Mutations in a minibinder designed against a putative acetyltransferase

Target sequence: MQTLEIRSAHYNELPAVARMYRHSRDRCLSFLPNRYSPKEDLWYFQNVVFESCELINVISDGQIIGMMATQDDWIEQLYLDPTHLRKGIGSELLSQAKAKSSGKLRLMCFVENSAARSFYEVHGFKEVKRTSGSENEEGAPDILYEWRA

Starting binder sequence: SLKKVTKKHFEMVLKEGATVEERAKTFREIIPPEDEALFKKVRKVLKEIKGMKTVEELEKKKEEIKDELPKMLAELIEVLIDRLIEKIKSQ

Predicted structure:
């Protein structure tokens, strides 16, 4: 029986985290252009995400297969290795985020990301509002989701 | 010490077409107000790289800033310089 390790990221894991993040975005957000290089992705994780968020990795057999970054009551990032989507990893990460929260969680999800929208709605998140995308760098419409305990 | 860098700071520094003034304002938010010397160094570097027209000049500046600036700031400006180099090579 294979078990998953879920724990805080170590700084030396950030190259692998950034690579998994990029693979996930390429597969799951293919409607968006890549705006950054792999080096810029790594810098972003090392200096923005690691420094300002609680970053949790999901590890299977020494491989990082998921990550979640939270700050206060926000889920800032949640990415899963596309080859591991049917293992309940996302549900477990959301359960942990809910347990650590003040009883409220928020996130932004692109309108075009129908799989992620279905995932969040099944887990009790509700649409609060939609944006035109003028406030995000991609310029793509997104949805503010909220969960309340 | 340096203040936390946000996603918006990262995006503004790397934004296509951002002015020296816009980038400097972003670095002003990262650099503590009491560290005026560091801010002046960063602002000077931003002005210098805007005026550079060759890959050789930009590569040299990239190496120089590693010794002049804190690692985090030097690395961020290095990726900005890399974008400028790619723009020259694509012409």
């Amino acid at each position: 029986m294979q078990t998953l390790e879920i724990r805080s990221a170590h700084y030396n894991e950030l190259p692998a985290v950034a690579r998994m993040y990029r693979h996930s975005r390429d597969r799951c957000l293919s409607f968006l252009p890549n705006r950054y290089s792999p080096k810029e992705d790594l810098w972003y994780f090392q200096n923005v995400v690691f420094e300002s968020c609680e970053l949790i990795n999901v590890i299977s057999d020494g491989q990082i297969i998921g990550m979640m970054a939270t700050q206060d009551d926000w889920i800032e990032q949640l990415y899963l290795d596309p080859t591991h989507l049917r293992k309940g990893i996302g549900s477990e990460l959301l359960s942990q985020a809910k347990a650590k929260s003040s009883g409220k969680l928020r996130l932004m999800c692109f309108v075009e990301n129908s799989a992620a929208r279905s995932f969040y709605e099944v887990h009790g998140f509700k649409e609060v509002k939609r944006t035109s995308g003028s406030e995000n760098e991609e310029g793509a419409p997104d949805i503010l989701y909220e969960w309340r305990a | 010490s340096l203040k936390k860098v946000t996603k918006k700071h990262f995006e503004m520094v790397l934004k296509e077409g951002a002015t020296v003034e816009e980038r400097a304002k972003t670095f002003r938010e990262i650099i503590p107000p009491e560290d005026e010397a560091l801010f002046k160094k960063v602002r000077k570097v931003l002005k210098e790289i805007k005026g550079m027209k060759t890959v050789e000049e930009l590569e040299k500046k990239k190496e120089e800033i590693k010794d002049e600036l804190p690692k985090m700031l030097a690395e961020l400006i290095e990726v900005l310089i890399d974008r400028l180099i790619e723009k020259i090579k694509s012409q």

The site on the putative acetyltransferase comprised the helical residues Lys39, Glu40, Trp43, Tyr44, Asn47, Val48, Glu51 and Ser52, and the loop residues Arg35, Tyr36, Glu135 and Glu137. The 91-residue binder faced it with helices 1 and 5 and an N-terminal loop. All structures and binding effects are predictions and may be mistaken. Each mutant of the binder was compared with the template, the best design up to that point.

Phe10Leu/Leu14Asn scored far below the starting template. In helix 1, Phe10 had rested against the target's Tyr36, Glu40, Trp43 and Tyr44, with Leu14 beside it on Tyr36 and Glu40. The mutant had no reliable pose, perhaps because a smaller side chain and a polar one covered this aromatic surface poorly.

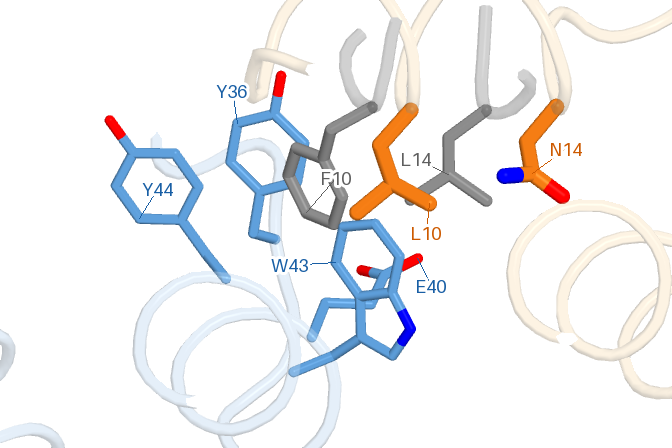
Phe10Leu/Leu14Asn with target Tyr36, Glu40, Trp43 and Tyr44; old side chains are gray, new ones orange and target residues blue. These views use one predicted model apiece and draw its polar contacts as dashes; the text follows the consensus of the predictions, so the two can differ.

Thr6Trp/Lys7Ile also scored far below the template. Thr6, in the loop, had only grazed the target's Val48, while Lys7 in helix 1 lay against its Tyr44. No dependable complex emerged, so crowding by the indole could not be distinguished from loss of the lysine.

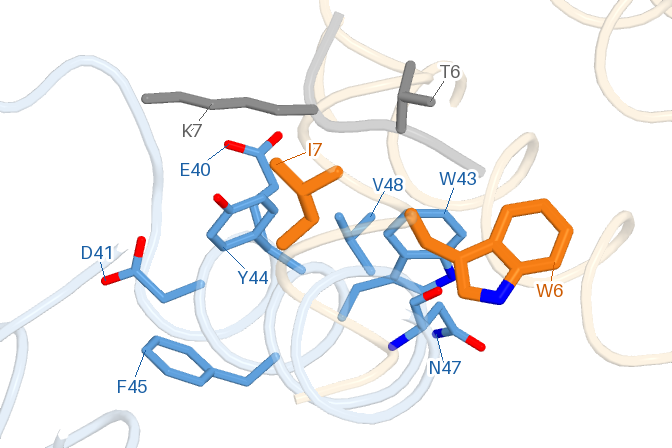
Thr6Trp/Lys7Ile, overlaid on the template's pose, with target Trp43, Tyr44 and Val48.

Glu11Asp alone scored well below the template, and its placement was uncertain. Glu11 in helix 1 had touched the target's Glu137 despite their shared charge. Aspartate keeps that charge but is shorter and less favorable in a helix, either of which might have mattered.

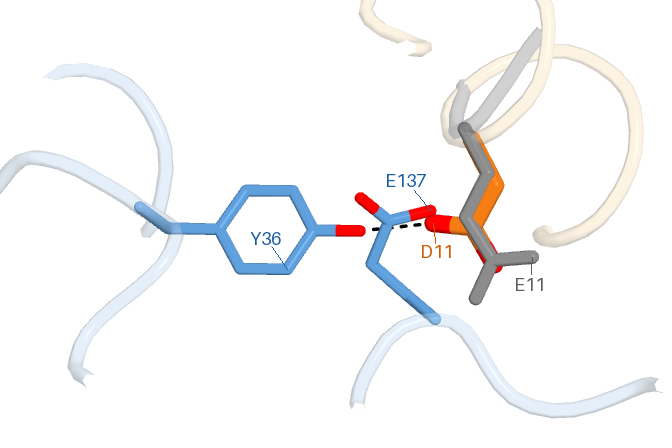
Glu11Asp with target Tyr36 and Glu137.

Lys7Met/Glu11Asp likewise scored far below the template, with no clear binding position. Methionine could in principle lie along the target's Tyr44 as lysine had, but because Glu11Asp produced a large drop on its own, the mutant said little about position 7.

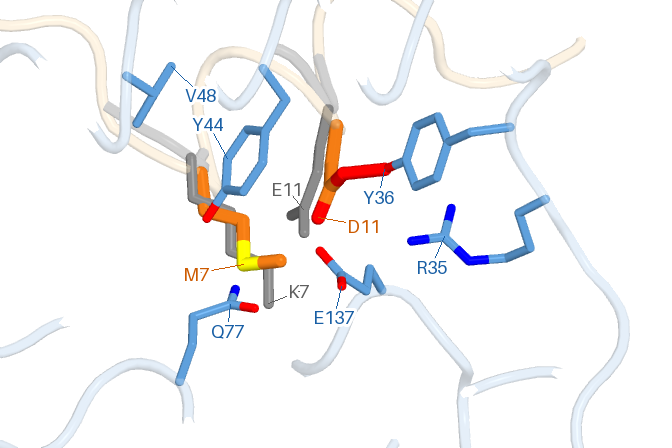
Lys7Met/Glu11Asp with target Tyr36, Tyr44 and Glu137.

Leu14Met/Arg83Glu scored far below the template and could not be placed reliably. Arg83 in helix 5 had formed a salt bridge with the target's Glu40 and a hydrogen bond to its Arg35 backbone. Glutamate would be expected to lose both and repel Glu40, although the more flexible methionine at position 14 may have contributed.

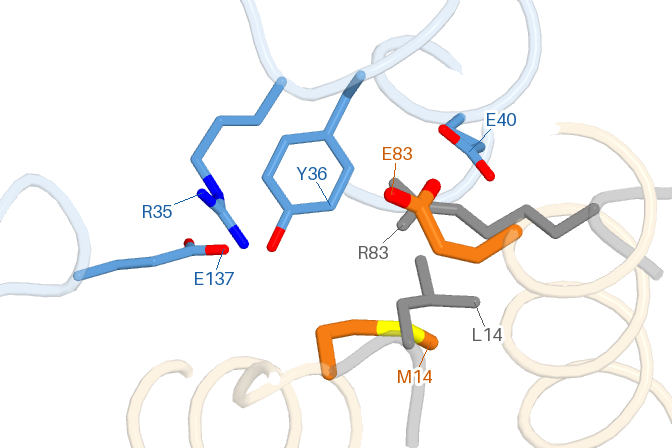
Leu14Met/Arg83Glu with target Arg35, Tyr36 and Glu40.

With Phe10Val/Asp82Glu, the design scored far below the template, and the pose was again doubtful. Asp82 in helix 5 had paired with the target's Lys39, and glutamate preserved the charge needed for this. Replacing the broad Phe10 ring with a short, branched valine was the more drastic change and the likelier cause.

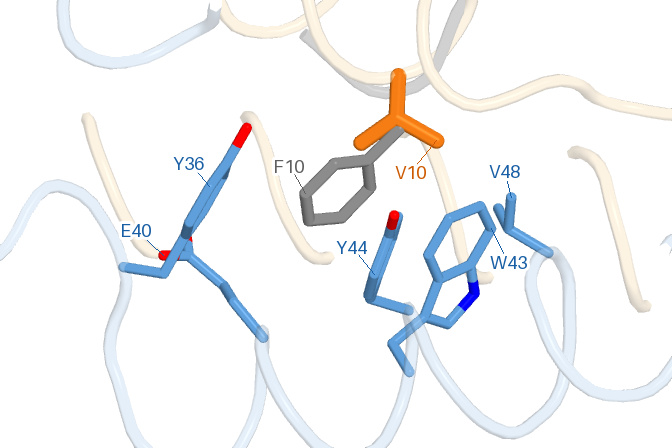
Phe10Val with target Tyr36, Glu40, Trp43 and Tyr44.

Lys4Ala scored about level with the template and was not kept. Lys4, in the loop, had donated a hydrogen bond to the backbone of the target's Glu51, whereas alanine made no lasting contact. The binder's Met72 also lost its contact with target Asn47. Both interactions therefore appeared dispensable.

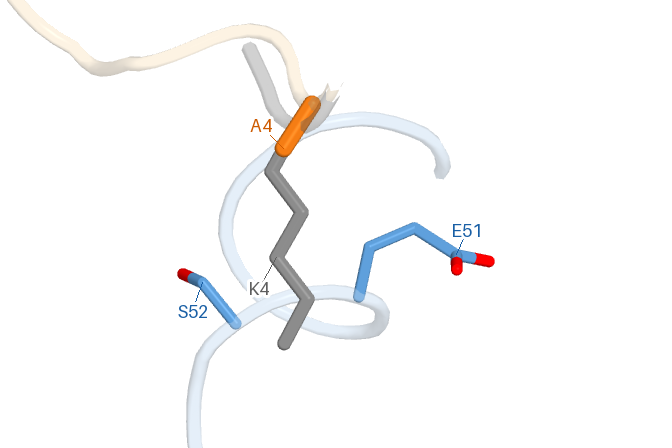
Lys4Ala with target Glu51 and Ser52.

Phe10Trp/Arg83Asn scored far below the template and gave no trustworthy pose. Tryptophan kept position 10 aromatic but demanded more room, and asparagine lacked the charge and reach with which Arg83 had engaged the target's Glu40. Either could have been responsible.

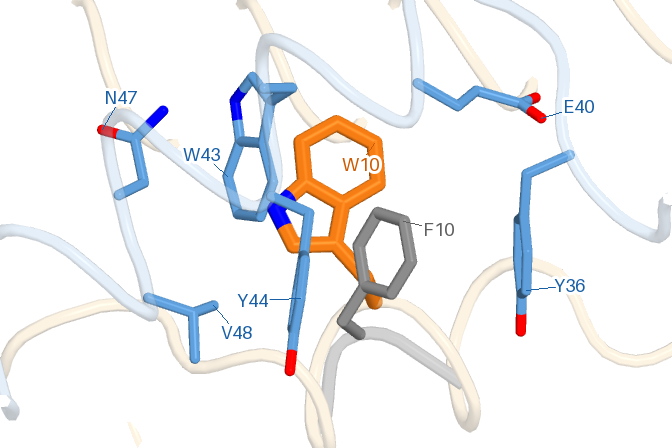
Phe10Trp, overlaid on the template's pose, with target Tyr36, Glu40, Trp43 and Tyr44.

Lys7Gln/Phe10Arg scored well below the template, with its position on the target unresolved. Both original side chains had lain against the target's Tyr44. Arginine might have paired with target Glu40, but burying its charge among the aromatic rings was probably costly.

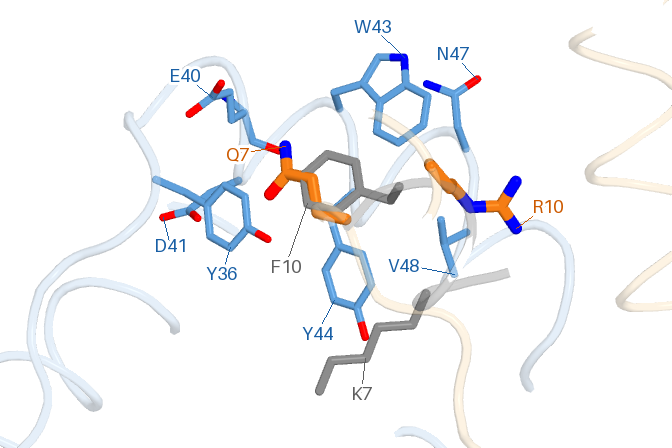
Lys7Gln/Phe10Arg with target Tyr36, Glu40, Trp43 and Tyr44.

Val5Ala/Met72Arg scored above the template and replaced it. Val5, in the loop, had nestled against the target's Trp43 and Val48, whereas alanine only brushed these and Asn47 and Ser52. In helix 5, Arg72 kept methionine's contacts with target Trp43 and Asn47 and added a backbone hydrogen bond with Trp43. The binder's Lys4 also settled against target Glu51, and its Glu78 formed a salt bridge with target Lys39. The new polar interactions may have outweighed the thinner packing, but neither mutation was tested alone.

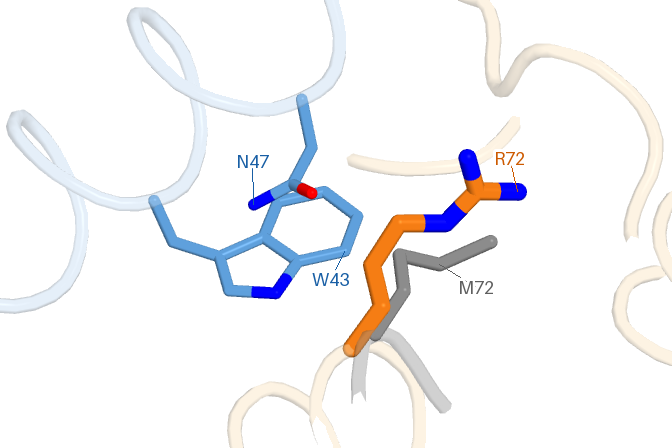
Met72Arg with target Trp43 and Asn47.

Phe10Gln/Arg83His scored far below the new template, and no convincing complex was predicted. Glutamine offered the target's aromatic patch an amide in place of a ring. Histidine, short and mostly uncharged, was unlikely to reproduce the salt bridge with target Glu40.

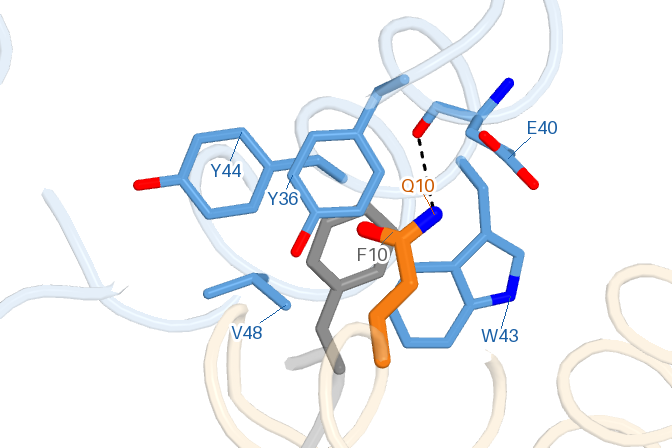
Phe10Gln with target Tyr36, Glu40, Trp43 and Tyr44.

Phe10Leu/Leu14Arg also scored far below the template, without a dependable pose. A positive charge at position 14, near the target's Glu40, thus did no evident good in the company of Leu10. As with Phe10Leu/Leu14Asn, the loss could have come from the missing ring, from a polar side chain beside target Tyr36, or from both.

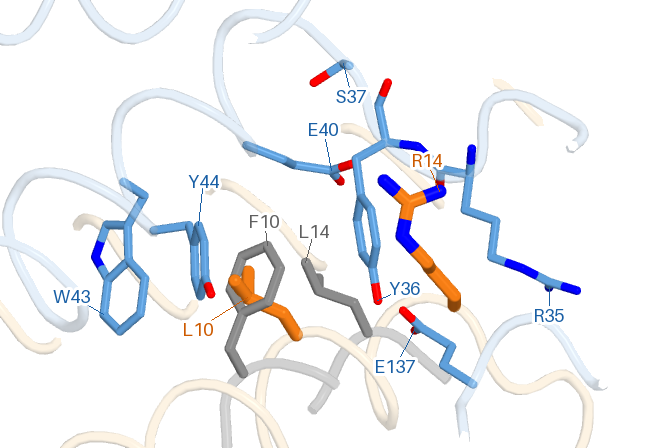
Phe10Leu/Leu14Arg, overlaid on the template's pose, with target Tyr36, Glu40, Trp43 and Tyr44.

Ala5Val/Leu76Phe scored above the template and was carried forward. The restored valine again fitted against the target's Trp43 and Val48. In helix 5, Phe76 met target Trp43 as leucine had, now with an aromatic ring, and the binder's Val79 also reached that indole. Meanwhile binder Arg72 lost its hydrogen bond and packing with Trp43, and binder Lys4 its packing with target Glu51. Fuller nonpolar coverage of Trp43 plausibly explained the gain, though the share of each mutation was unknown.

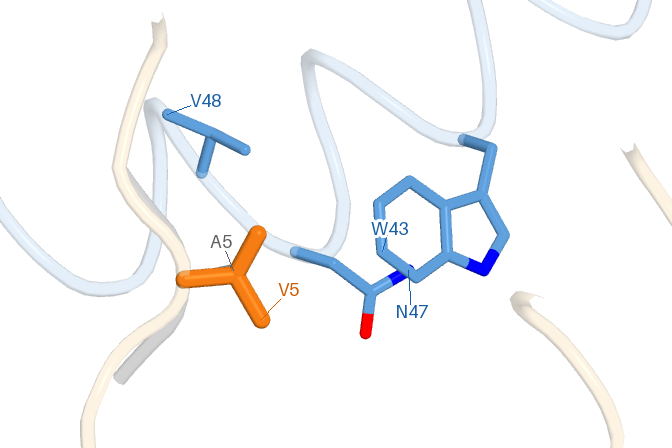
Ala5Val with target Trp43, Asn47 and Val48.

Lys7Ala/Arg83Gly scored far below this template. Ala7 only skimmed the target's Tyr44 and Val48. Gly83 lost the salt bridge to target Glu40 and the hydrogen bond to the Arg35 backbone, and may also have loosened helix 5. A hydrogen bond from binder Lys8 to the backbone of target Glu135 disappeared as well.

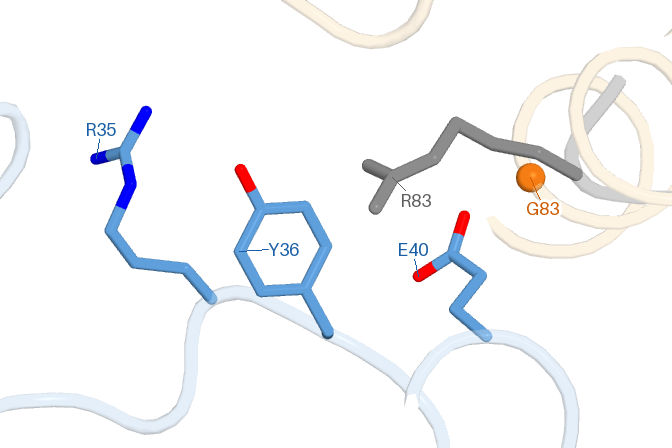
Arg83Gly with target Arg35, Tyr36 and Glu40.

Arg83Val by itself scored far below the template. Valine made neither of arginine's polar interactions and scarcely reached the target's Glu40. The binder's Phe10 and Leu14 also lost contact with Glu40, and its Lys8 lost the bond to target Glu135. Arg83 therefore seemed to anchor this end of the interface, consistent with the drop in every mutant that replaced it.

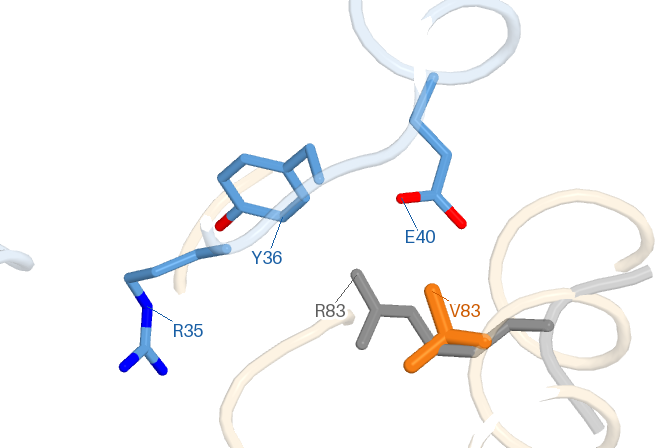
Arg83Val with target Arg35, Tyr36 and Glu40.

Lys7Arg/Phe10Met scored well below the template. Arg7 stayed on the target's Tyr44, reached Tyr36 and gained a salt bridge with Glu137, while Met10 touched the same residues as phenylalanine. Elsewhere, binder Lys4 and Lys8 lost their hydrogen bonds to the target backbone, Lys4 moved against target Ser52, and binder Val5 left target Val48. These shifts did not clearly explain so large a drop; flexible methionine may have fitted less snugly than the ring.

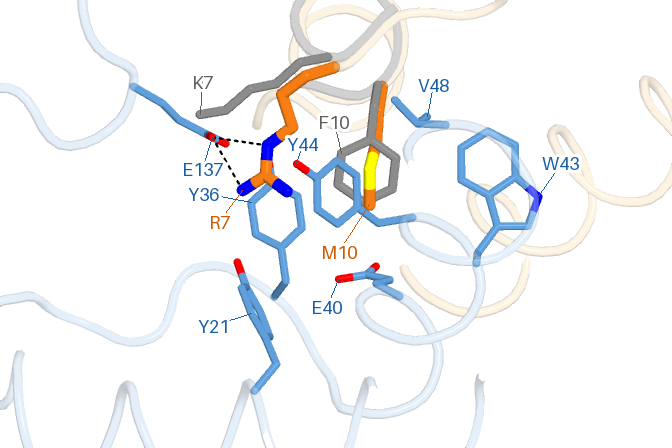
Lys7Arg/Phe10Met with target Tyr36, Trp43, Tyr44 and Glu137.

Val79Leu scored above the template and succeeded it. In the template, Val79 in helix 5 had contacted the target's Glu40 and Trp43. Leucine kept both and extended to Lys39. The longer side chain probably filled the space between the indole and the aliphatic stems of the charged residues more completely, and leucine also suits a helix better than valine.

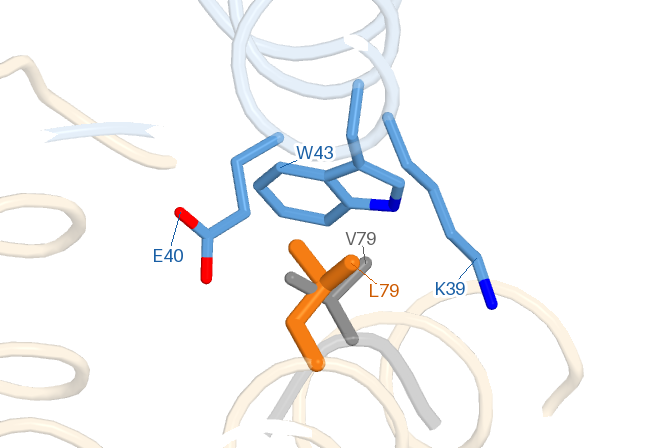
Val79Leu with target Lys39, Glu40 and Trp43.

Val5Gly/Lys8Arg scored far below the updated template. Glycine gave up valine's packing on the target's Trp43 and only grazed Asn47 and Val48, although binder Lys4 gained contact with target Glu51. In helix 1, Lys8 had lightly touched target Glu135, and arginine found no steady partner. Since an earlier mutant had tolerated alanine at position 5, added loop flexibility may have mattered as well as lost packing.

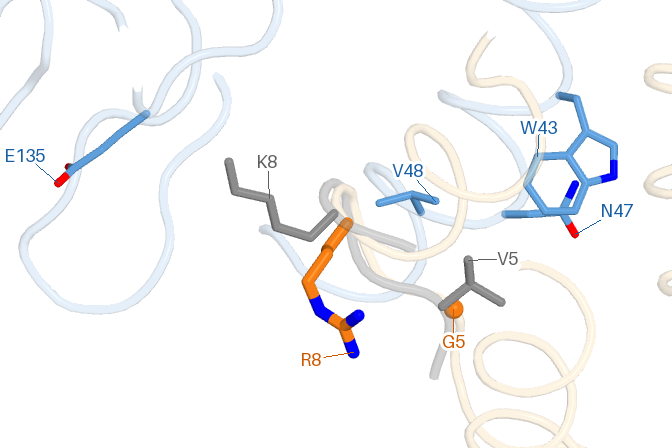
Val5Gly/Lys8Arg with target Trp43, Asn47, Val48 and Glu135.

Phe10Trp/Phe76Tyr scored far below the template. Both new rings touched the same target residues as their predecessors, and the only loss was the contact of binder Lys7 with target Tyr44. The contacts left the size of the drop unexplained, though a bulkier indole or a poorly accommodated hydroxyl could have disturbed the fit.

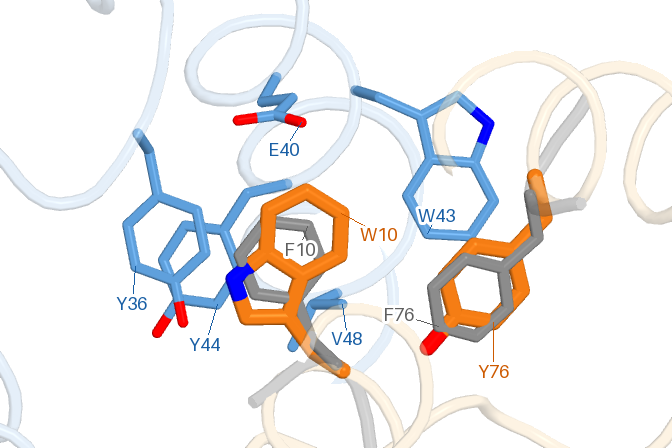
Phe10Trp/Phe76Tyr with target Tyr36, Glu40, Trp43 and Tyr44.

The best design overall was Met72Arg/Leu76Phe/Val79Leu, which scored far above the starting binder and had a confidently predicted interface. All its differences from the start lay in helix 5. In its model, binder Arg72 formed a hydrogen bond with target Asn47, and binder Glu75 one with target Trp43.

Final binder sequence: SLKKVTKKHFEMVLKEGATVEERAKTFREIIPPEDEALFKKVRKVLKEIKGMKTVEELEKKKEEIKDELPKRLAEFIELLIDRLIEKIKSQ

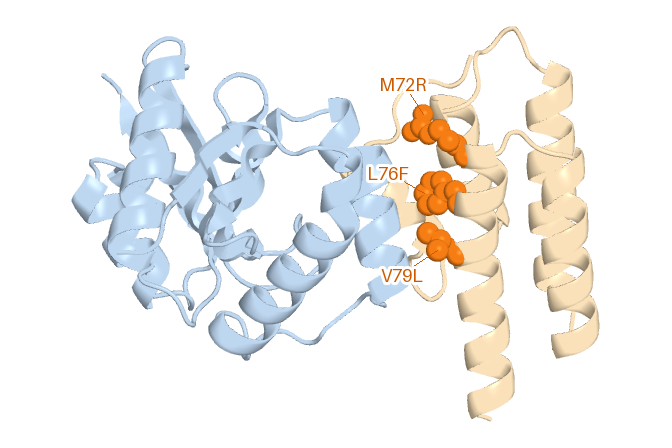
The whole final complex, with the target pale blue, the binder pale orange and the side chains that differ from the start as orange spheres.

The predictions favored a binder that enclosed the target's Trp43 in nonpolar side chains: valine at position 5, phenylalanine at 10 and 76, and leucine at 79. Phe10 also spanned target Tyr36, Glu40 and Tyr44, flanked by binder Lys7 and Leu14. Every mutant that replaced Phe10 scored far lower, although each carried a second mutation. Around this core, the favored design placed Arg83 at the target's Glu40 and Arg35 backbone, Asp82 at its Lys39, and Arg72 at its Asn47. The binder's Lys4 appeared expendable. The clearest changes to avoid were replacing Arg83 and shortening Glu11 to aspartate, each costly in a single mutant. On evidence from double mutants only, the predictions also argued against smaller, larger or polar residues at position 10, polar residues at 14, glycine at 5 and tyrosine at 76.